Side-chain swaps in a minibinder against YbgC

The target is the acyl-CoA thioester hydrolase YbgC.

Target sequence: MANKFEFQIRVYIEDTDAGGIVYHANHIRYMERTRTEWLRASGVDHYWHQEDYNFVVHKISLKYSRPILMDDLITVTASVVSCKATSFVLQQNIYRGEIMLASGEVELACISSEMKPRRLPDEIRDLIRKELDQD

Starting binder sequence: SRRLKMEEYEAIVKYKINGKEHDVPVNIIFEEYEDGSTSVEFEVSLYGSGEPVMDLVEENFFNLSDEQKEELSKEPGFLELPDNVKLIQLRKN

Predicted starting complex, target first:
């Protein structure tokens, strides 16, 4: 099993509906925040946002099993599933303690300033391949 | 858990950045299961777009009411979303 990064997030009322349940769009924001912190912890976050290229979510598949509630302390994970020349896939899950609330498979694509696929930066690619080898 | 409901949509979302408009195709699949869980899958083509449109589409589209979804599923049409995003076509498959 590939190495798993974890990041804790406190859920605030601003993320929830009137009943204290997190809006589904915020799951994606929690996952994005976790990816950013994963890259920061890995020392390569400066390659995440560059003038001449960007990373975008190309495909995402999410399953919402249980609601995330206001004031939850959730753990959001990120682990590498696969790596291609211009994209990679992460498994990202959301937990309350040991209980899985949501799960997702997220494909991130590197695109040029001309909005065309471009090769992953070497440092990002090398990180991803190193984490795949830790299975 | 058994799937109770599956809906599939083809959408085009118009996103405006610095006065330039981008039409972004999005395929969307929703599922509901007996245990109360749900799933969503979407795929976005970003060639020609100047910014990641995914976050804006996701935030605005997922806040659609059941009434809004029902109206859009009856025939291809348009739904205005807040901010600089427009859902300009939605078609149920």
């Amino acid at each position: 099993m590939a190495n798993k990064f974890e990041f804790q997030i406190r859920v605030y009322i601003e993320d929830t509906d009137a009943g204290g349940i997190v809006y589904h769009a915020n799951h994606i924001r929690y996952m994005e925040r976790t990816r950013t912190e994963w890259l920061r912890a890995s020392g390569v976050d400066h390659y995440w946002h560059q003038e001449d290229y960007n990373f975008v979510v190309h495909k995402i598949s999410l399953k919402y099993s249980r609601p995330i509630l206001m004031d939850d302390l959730i753990t959001v994970t990120a682990s590498v599933v696969s790596c291609k020349a211009t994209s990679f896939v992460l498994q990202q899950n959301i937990y309350r303690g040991e209980i899985m609330l949501a799960s997702g498979e997220v494909e991130l694509a590197c695109i040029s300033s001309e909005m065309k696929p471009r090769r992953l930066p070497d440092e990002i690619r090398d990180l991803i391949r190193k984490e795949l080898d830790q299975d | 858990s058994r799937r109770l409901k599956m809906e599939e949509y083809e959408a085009i979302v118009k996103y405006k950045i610095n006065g330039k408009e981008h039409d972004v195709p999005v395929n969307i699949i929703f599922e509901e299961y007996e245990d109360g869980s749900t799933s969503v899958e979407f795929e976005v083509s970003l060639y020609g777009s100047g910014e990641p449109v995914m976050d804006l589409v996701e935030e605005n589209f997922f806040n659609l009411s059941d009434e809004q979804k029902e109206e859009l599923s009856k025939e291809p049409g348009f739904l205005e979303l807040p901010d600089n995003v427009k859902l300009i076509q939605l078609r149920k498959n």

All structures and binding outcomes here are computed predictions, and none has been tested by experiment.

1. The first round makes the swap Y33I in the binder's second strand, where the tyrosine rests against target K63. Carrying Y33I, the binder is predicted to be no different in strength from the starting design, which remains the incumbent, or best design so far. The isoleucine makes no lasting contact, suggesting that the tyrosine's contribution is small.

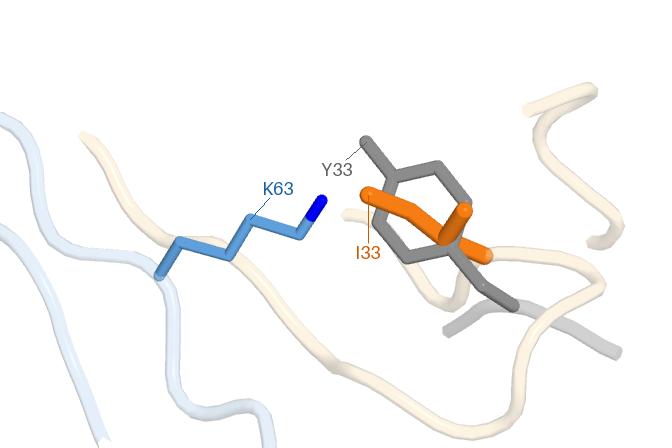
Y33I beside target K63, with the old side chain in gray, the new one in orange and the target's residues in blue. In every panel, a dashed line is a polar contact in that particular model; the description keeps to bonds found in a majority of the models.

2. G48M adds a side chain at a binder loop position that has no stable contact with the target. Computationally, this variant binds comparably to the incumbent and is set aside. The methionine only grazes target V56, V57 and M115, probably burying too little surface to matter.

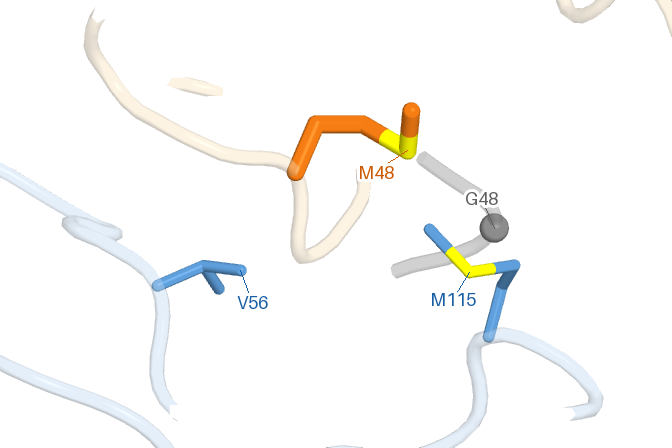
G48M with target V56 and M115, the old binder laid onto the new pose.

3. S39P changes a serine in the binder's third strand that lies against target K63. With S39P, the modelled binder appears to bind far less tightly, and the swap is dropped. No reliable placement on the target emerges. Proline likely distorts the strand, whose flanking residues T38 and V40 form backbone hydrogen bonds with target Y64 and L62.

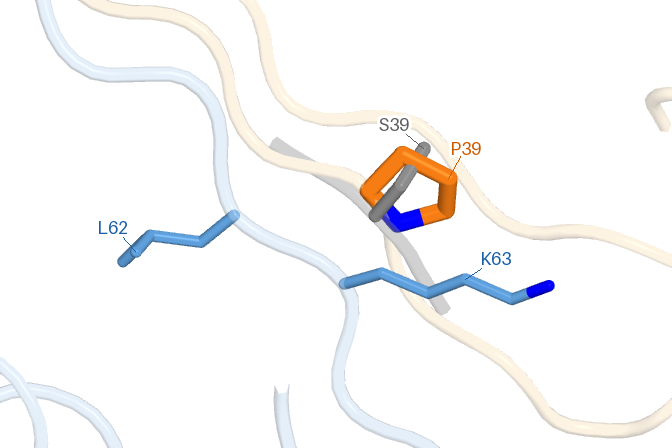
S39P with target L62 and K63.

4. E41P+V44R alters the same strand. Binder E41 touches target S61 and forms a salt bridge with target K59, while binder V44 pairs its backbone with target H58. If we introduce both swaps, we see much looser predicted binding, so the incumbent stays. The bound arrangement becomes uncertain. Proline may disrupt strand pairing, or arginine may fit poorly, but their effects cannot be separated.

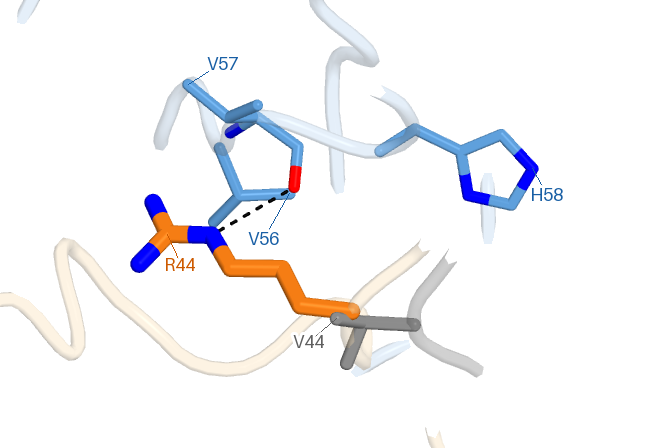
V44R with target V56, V57 and H58.

5. L46I reshapes a binder loop residue that brushes target V56 and M115. Carrying L46I, the binder is expected to match the incumbent, and leucine is retained. Isoleucine sits more fully against target M115, but trading such similar hydrophobic groups seems to add little.

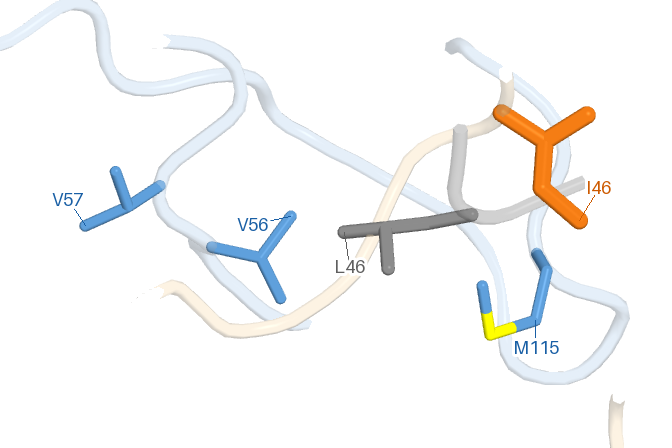
L46I with target V56, V57 and M115.

6. G50M+M54F changes a binder loop glycine that skims target M115 and a first-helix methionine that leans on target V57. Computationally, the pair binds on a par with the incumbent and is not kept. Binder M50 now meets target V57 and I60, while binder F54 reaches target A25, I28 and L62. These added hydrophobic contacts do not explain the unchanged outcome.

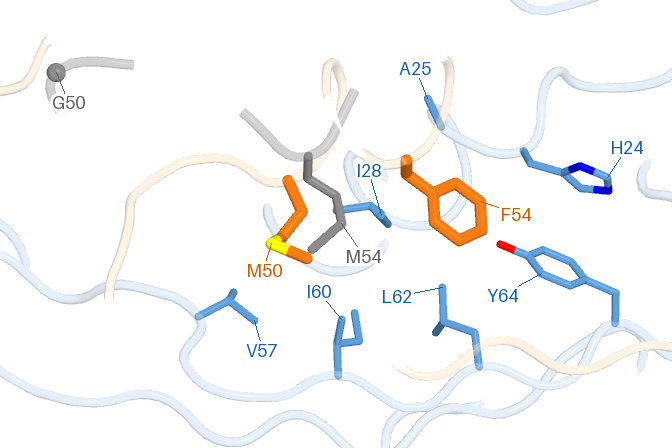
G50M+M54F with target H24, A25, I28, V57, I60, L62 and Y64, the old binder laid onto the new pose.

7. P52W replaces a proline in the binder's first helix that makes no persistent target contact. With P52W, the modelled binder appears to bind just as tightly, leaving the incumbent in place. Tryptophan does not engage the target either, so its bulk presumably goes unused.

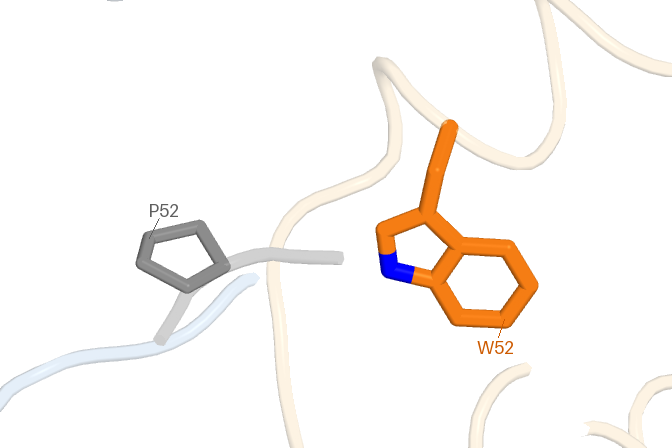
P52W, with no target residue near enough to draw.

8. T38N+F62A changes binder T38, whose backbone pairs with target Y64, and binder F62, a helix residue with no consistent target contact in the incumbent. If we introduce the pair, we see looser predicted binding, and neither swap is kept. The complex cannot be modelled with confidence. Asparagine suits strands less well than threonine, and alanine removes a large hydrophobic group, so either could be responsible.

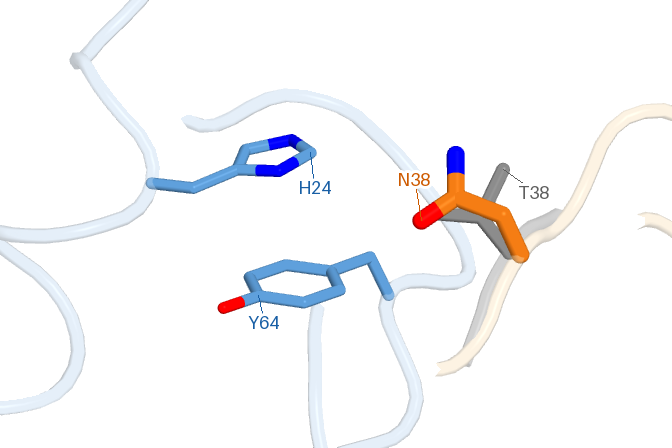
T38N with target H24 and Y64.

9. Y47H changes a binder loop tyrosine in light contact with target M115 and K116. Carrying Y47H, the binder is predicted to be about as strong as the incumbent, which stays. Histidine has no lasting contact, while binder M54 picks up target I60. The tyrosine's glancing contacts probably count for little here.

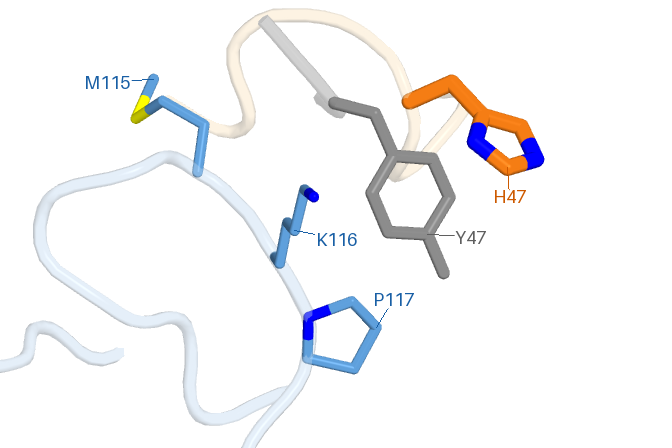
Y47H with target M115, K116 and P117.

10. E58A trims a glutamate in the binder's first helix that presses against target I28. Computationally, the variant binds far more favorably than the incumbent and takes its place. Alanine only brushes target A25 and I28, but binder Y47 gains contact with target H58 and A109, and binder M54 with target I60. Removing a charged group from beside a hydrophobic patch plausibly lets the surrounding interface settle.

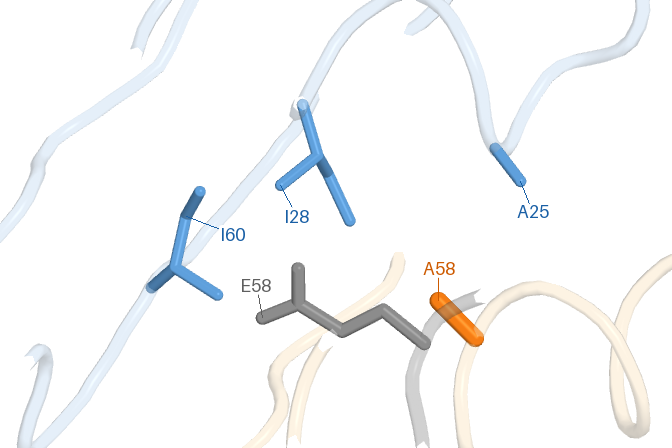
E58A with target A25, I28 and I60.

11. M54I changes the binder's helix methionine, which now touches target V57 and I60. With M54I, the modelled binder appears to bind more tightly, and the swap joins E58A in the incumbent. Isoleucine keeps the same partners, so contacts alone do not explain the gain. Its less flexible, branched side chain may fill the space at a lower cost in lost motion.

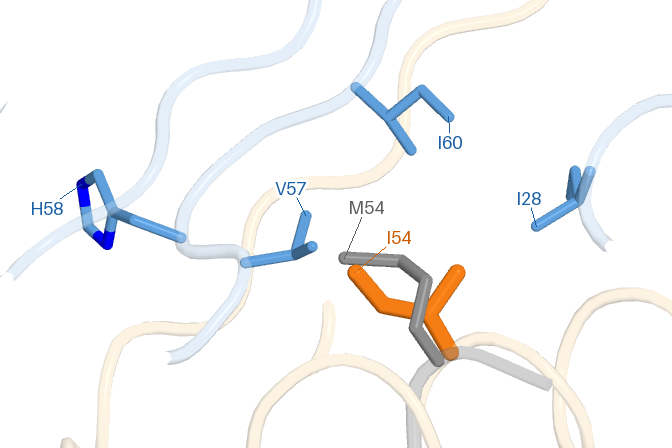
M54I with target I28, V57, H58 and I60.

12. S49F+D55K changes a binder loop serine with no regular target contact and a helix aspartate that grazes target I28. If we introduce both, we see tighter predicted binding, and both enter the incumbent. Binder F49 rests on target M115. Binder K55 lies along target I28 and R29 and forms a salt bridge with target E32, despite R29's nearby positive charge. Binder E51 gains a backbone hydrogen bond with target V57 but approaches the like-charged target E32. Meanwhile, binder I17 leaves target M115, and binder V44 loses a hydrogen bond to target H58. The new hydrophobic contact, charge pairing and backbone bond could each help, and neither swap can take sole credit.

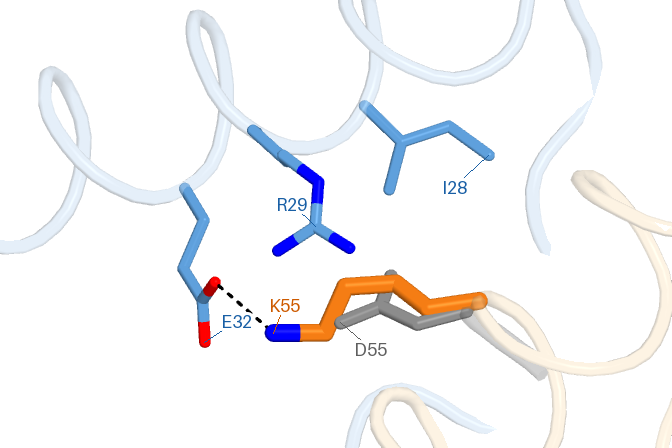
D55K with target I28, R29 and E32.

13. E41Q+K55R alters two salt-bridging binder residues: E41 pairs with target K59 and hydrogen-bonds to target S61, while K55 pairs with target E32 and touches target I28 and R29. Carrying both swaps, the binder is predicted to be no stronger or weaker, so the incumbent stands. Glutamine hydrogen-bonds to target K59 and S61, and arginine stays against target R29. Both salt bridges disappear, perhaps offset by the new hydrogen bond and by relief of the repulsion between binder E51 and target E32.

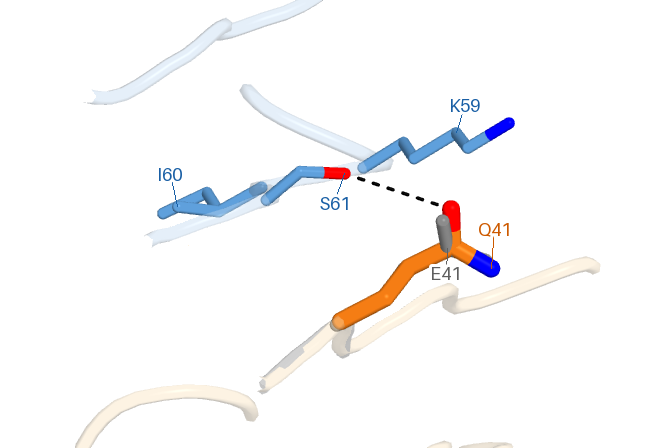
E41Q with target K59, I60 and S61.

14. E41Q alone neutralizes the binder glutamate that engages target K59 and S61. Computationally, this variant binds comparably to the incumbent and is not adopted. Glutamine still touches target K59 and hydrogen-bonds to target S61, suggesting that a polar side chain suffices without the charge.

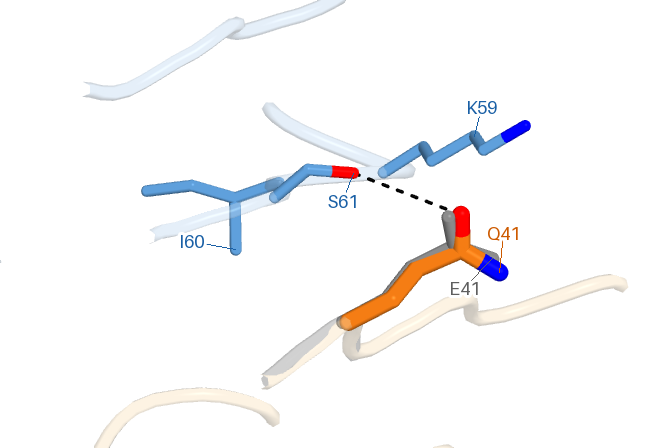
The single swap E41Q with target K59, I60 and S61.

15. F62D replaces the binder's helix phenylalanine, which now nestles against target H24, A25 and Y64. With F62D, the modelled binder appears to bind less tightly, so phenylalanine stays. Aspartate touches target H24 and hydrogen-bonds to the backbone of target H24 and A25. Binder Y33, V40 and A58 gain contacts with target K63, Y64 and A25, respectively. These gains apparently cannot repay the loss of the aromatic ring and the cost of drawing a charge out of water.

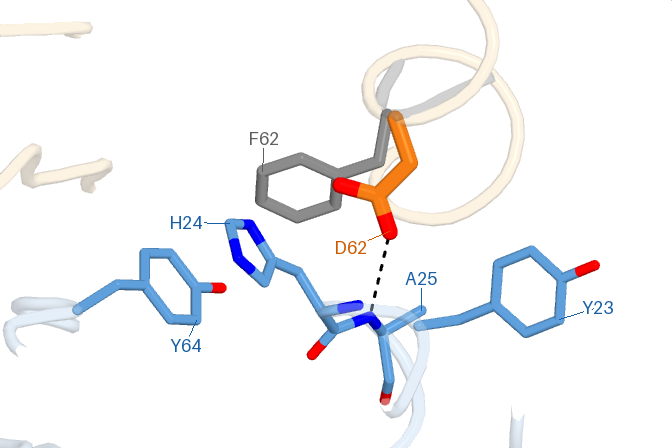
F62D with target Y23, H24, A25 and Y64.

16. V40Q changes a valine in the binder's third strand that both sits against target L62 and pairs with its backbone. If we introduce V40Q, we see much looser predicted binding, and the swap is rejected. The backbone bond survives, but glutamine contacts target Y64 in place of L62. Binder V44 regains a hydrogen bond to target H58, and binder Y47 touches target A109. The likely cost is putting a polar group where valine made a close hydrophobic fit.

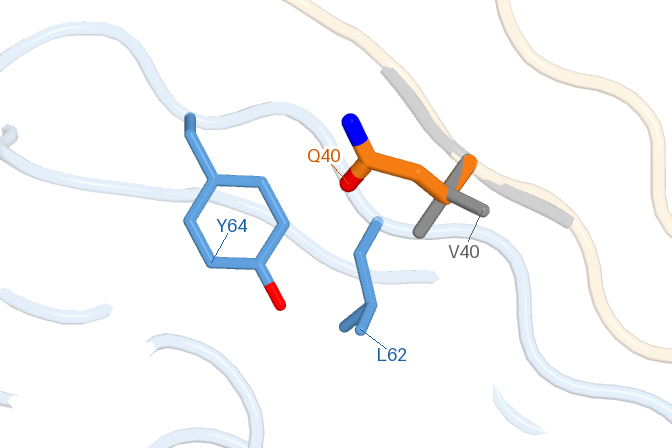
V40Q with target L62 and Y64.

The best design overall carries S49F+M54I+D55K+E58A. Its interface is modelled with confidence, and it is predicted to bind far better than the start.

Final binder sequence: SRRLKMEEYEAIVKYKINGKEHDVPVNIIFEEYEDGSTSVEFEVSLYGFGEPVIKLVAENFFNLSDEQKEELSKEPGFLELPDNVKLIQLRKN

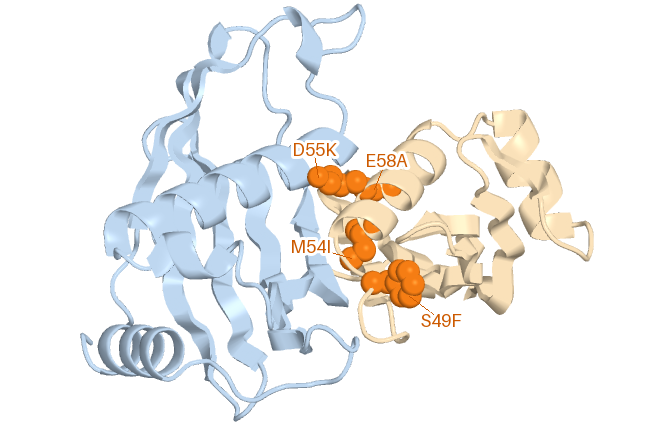
The whole final complex, with the target in pale blue, the binder in pale orange and the side chains that differ from the start as orange spheres.

The predictions favor a binder whose third strand pairs with the target, joining the backbones of binder T38, V40, F42 and V44 to target Y64, L62, I60 and H58. Along that strand, they favor a compact hydrophobic residue at position 40 and accept either glutamate or glutamine at 41.

On the binder's helix, they favor isoleucine at 54 against target V57 and I60, a small uncharged residue at 58 near target I28, and an aromatic ring at 62 against target H24, A25 and Y64. Binder F49 and K55 are favored as a pair, reaching target M115 and E32.

The predictions argue against proline in the pairing strand, glutamine at binder position 40, and acidic side chains at 58 or 62. Extra bulk where the binder scarcely reaches the target, as at 48 and 52, brings no predicted benefit.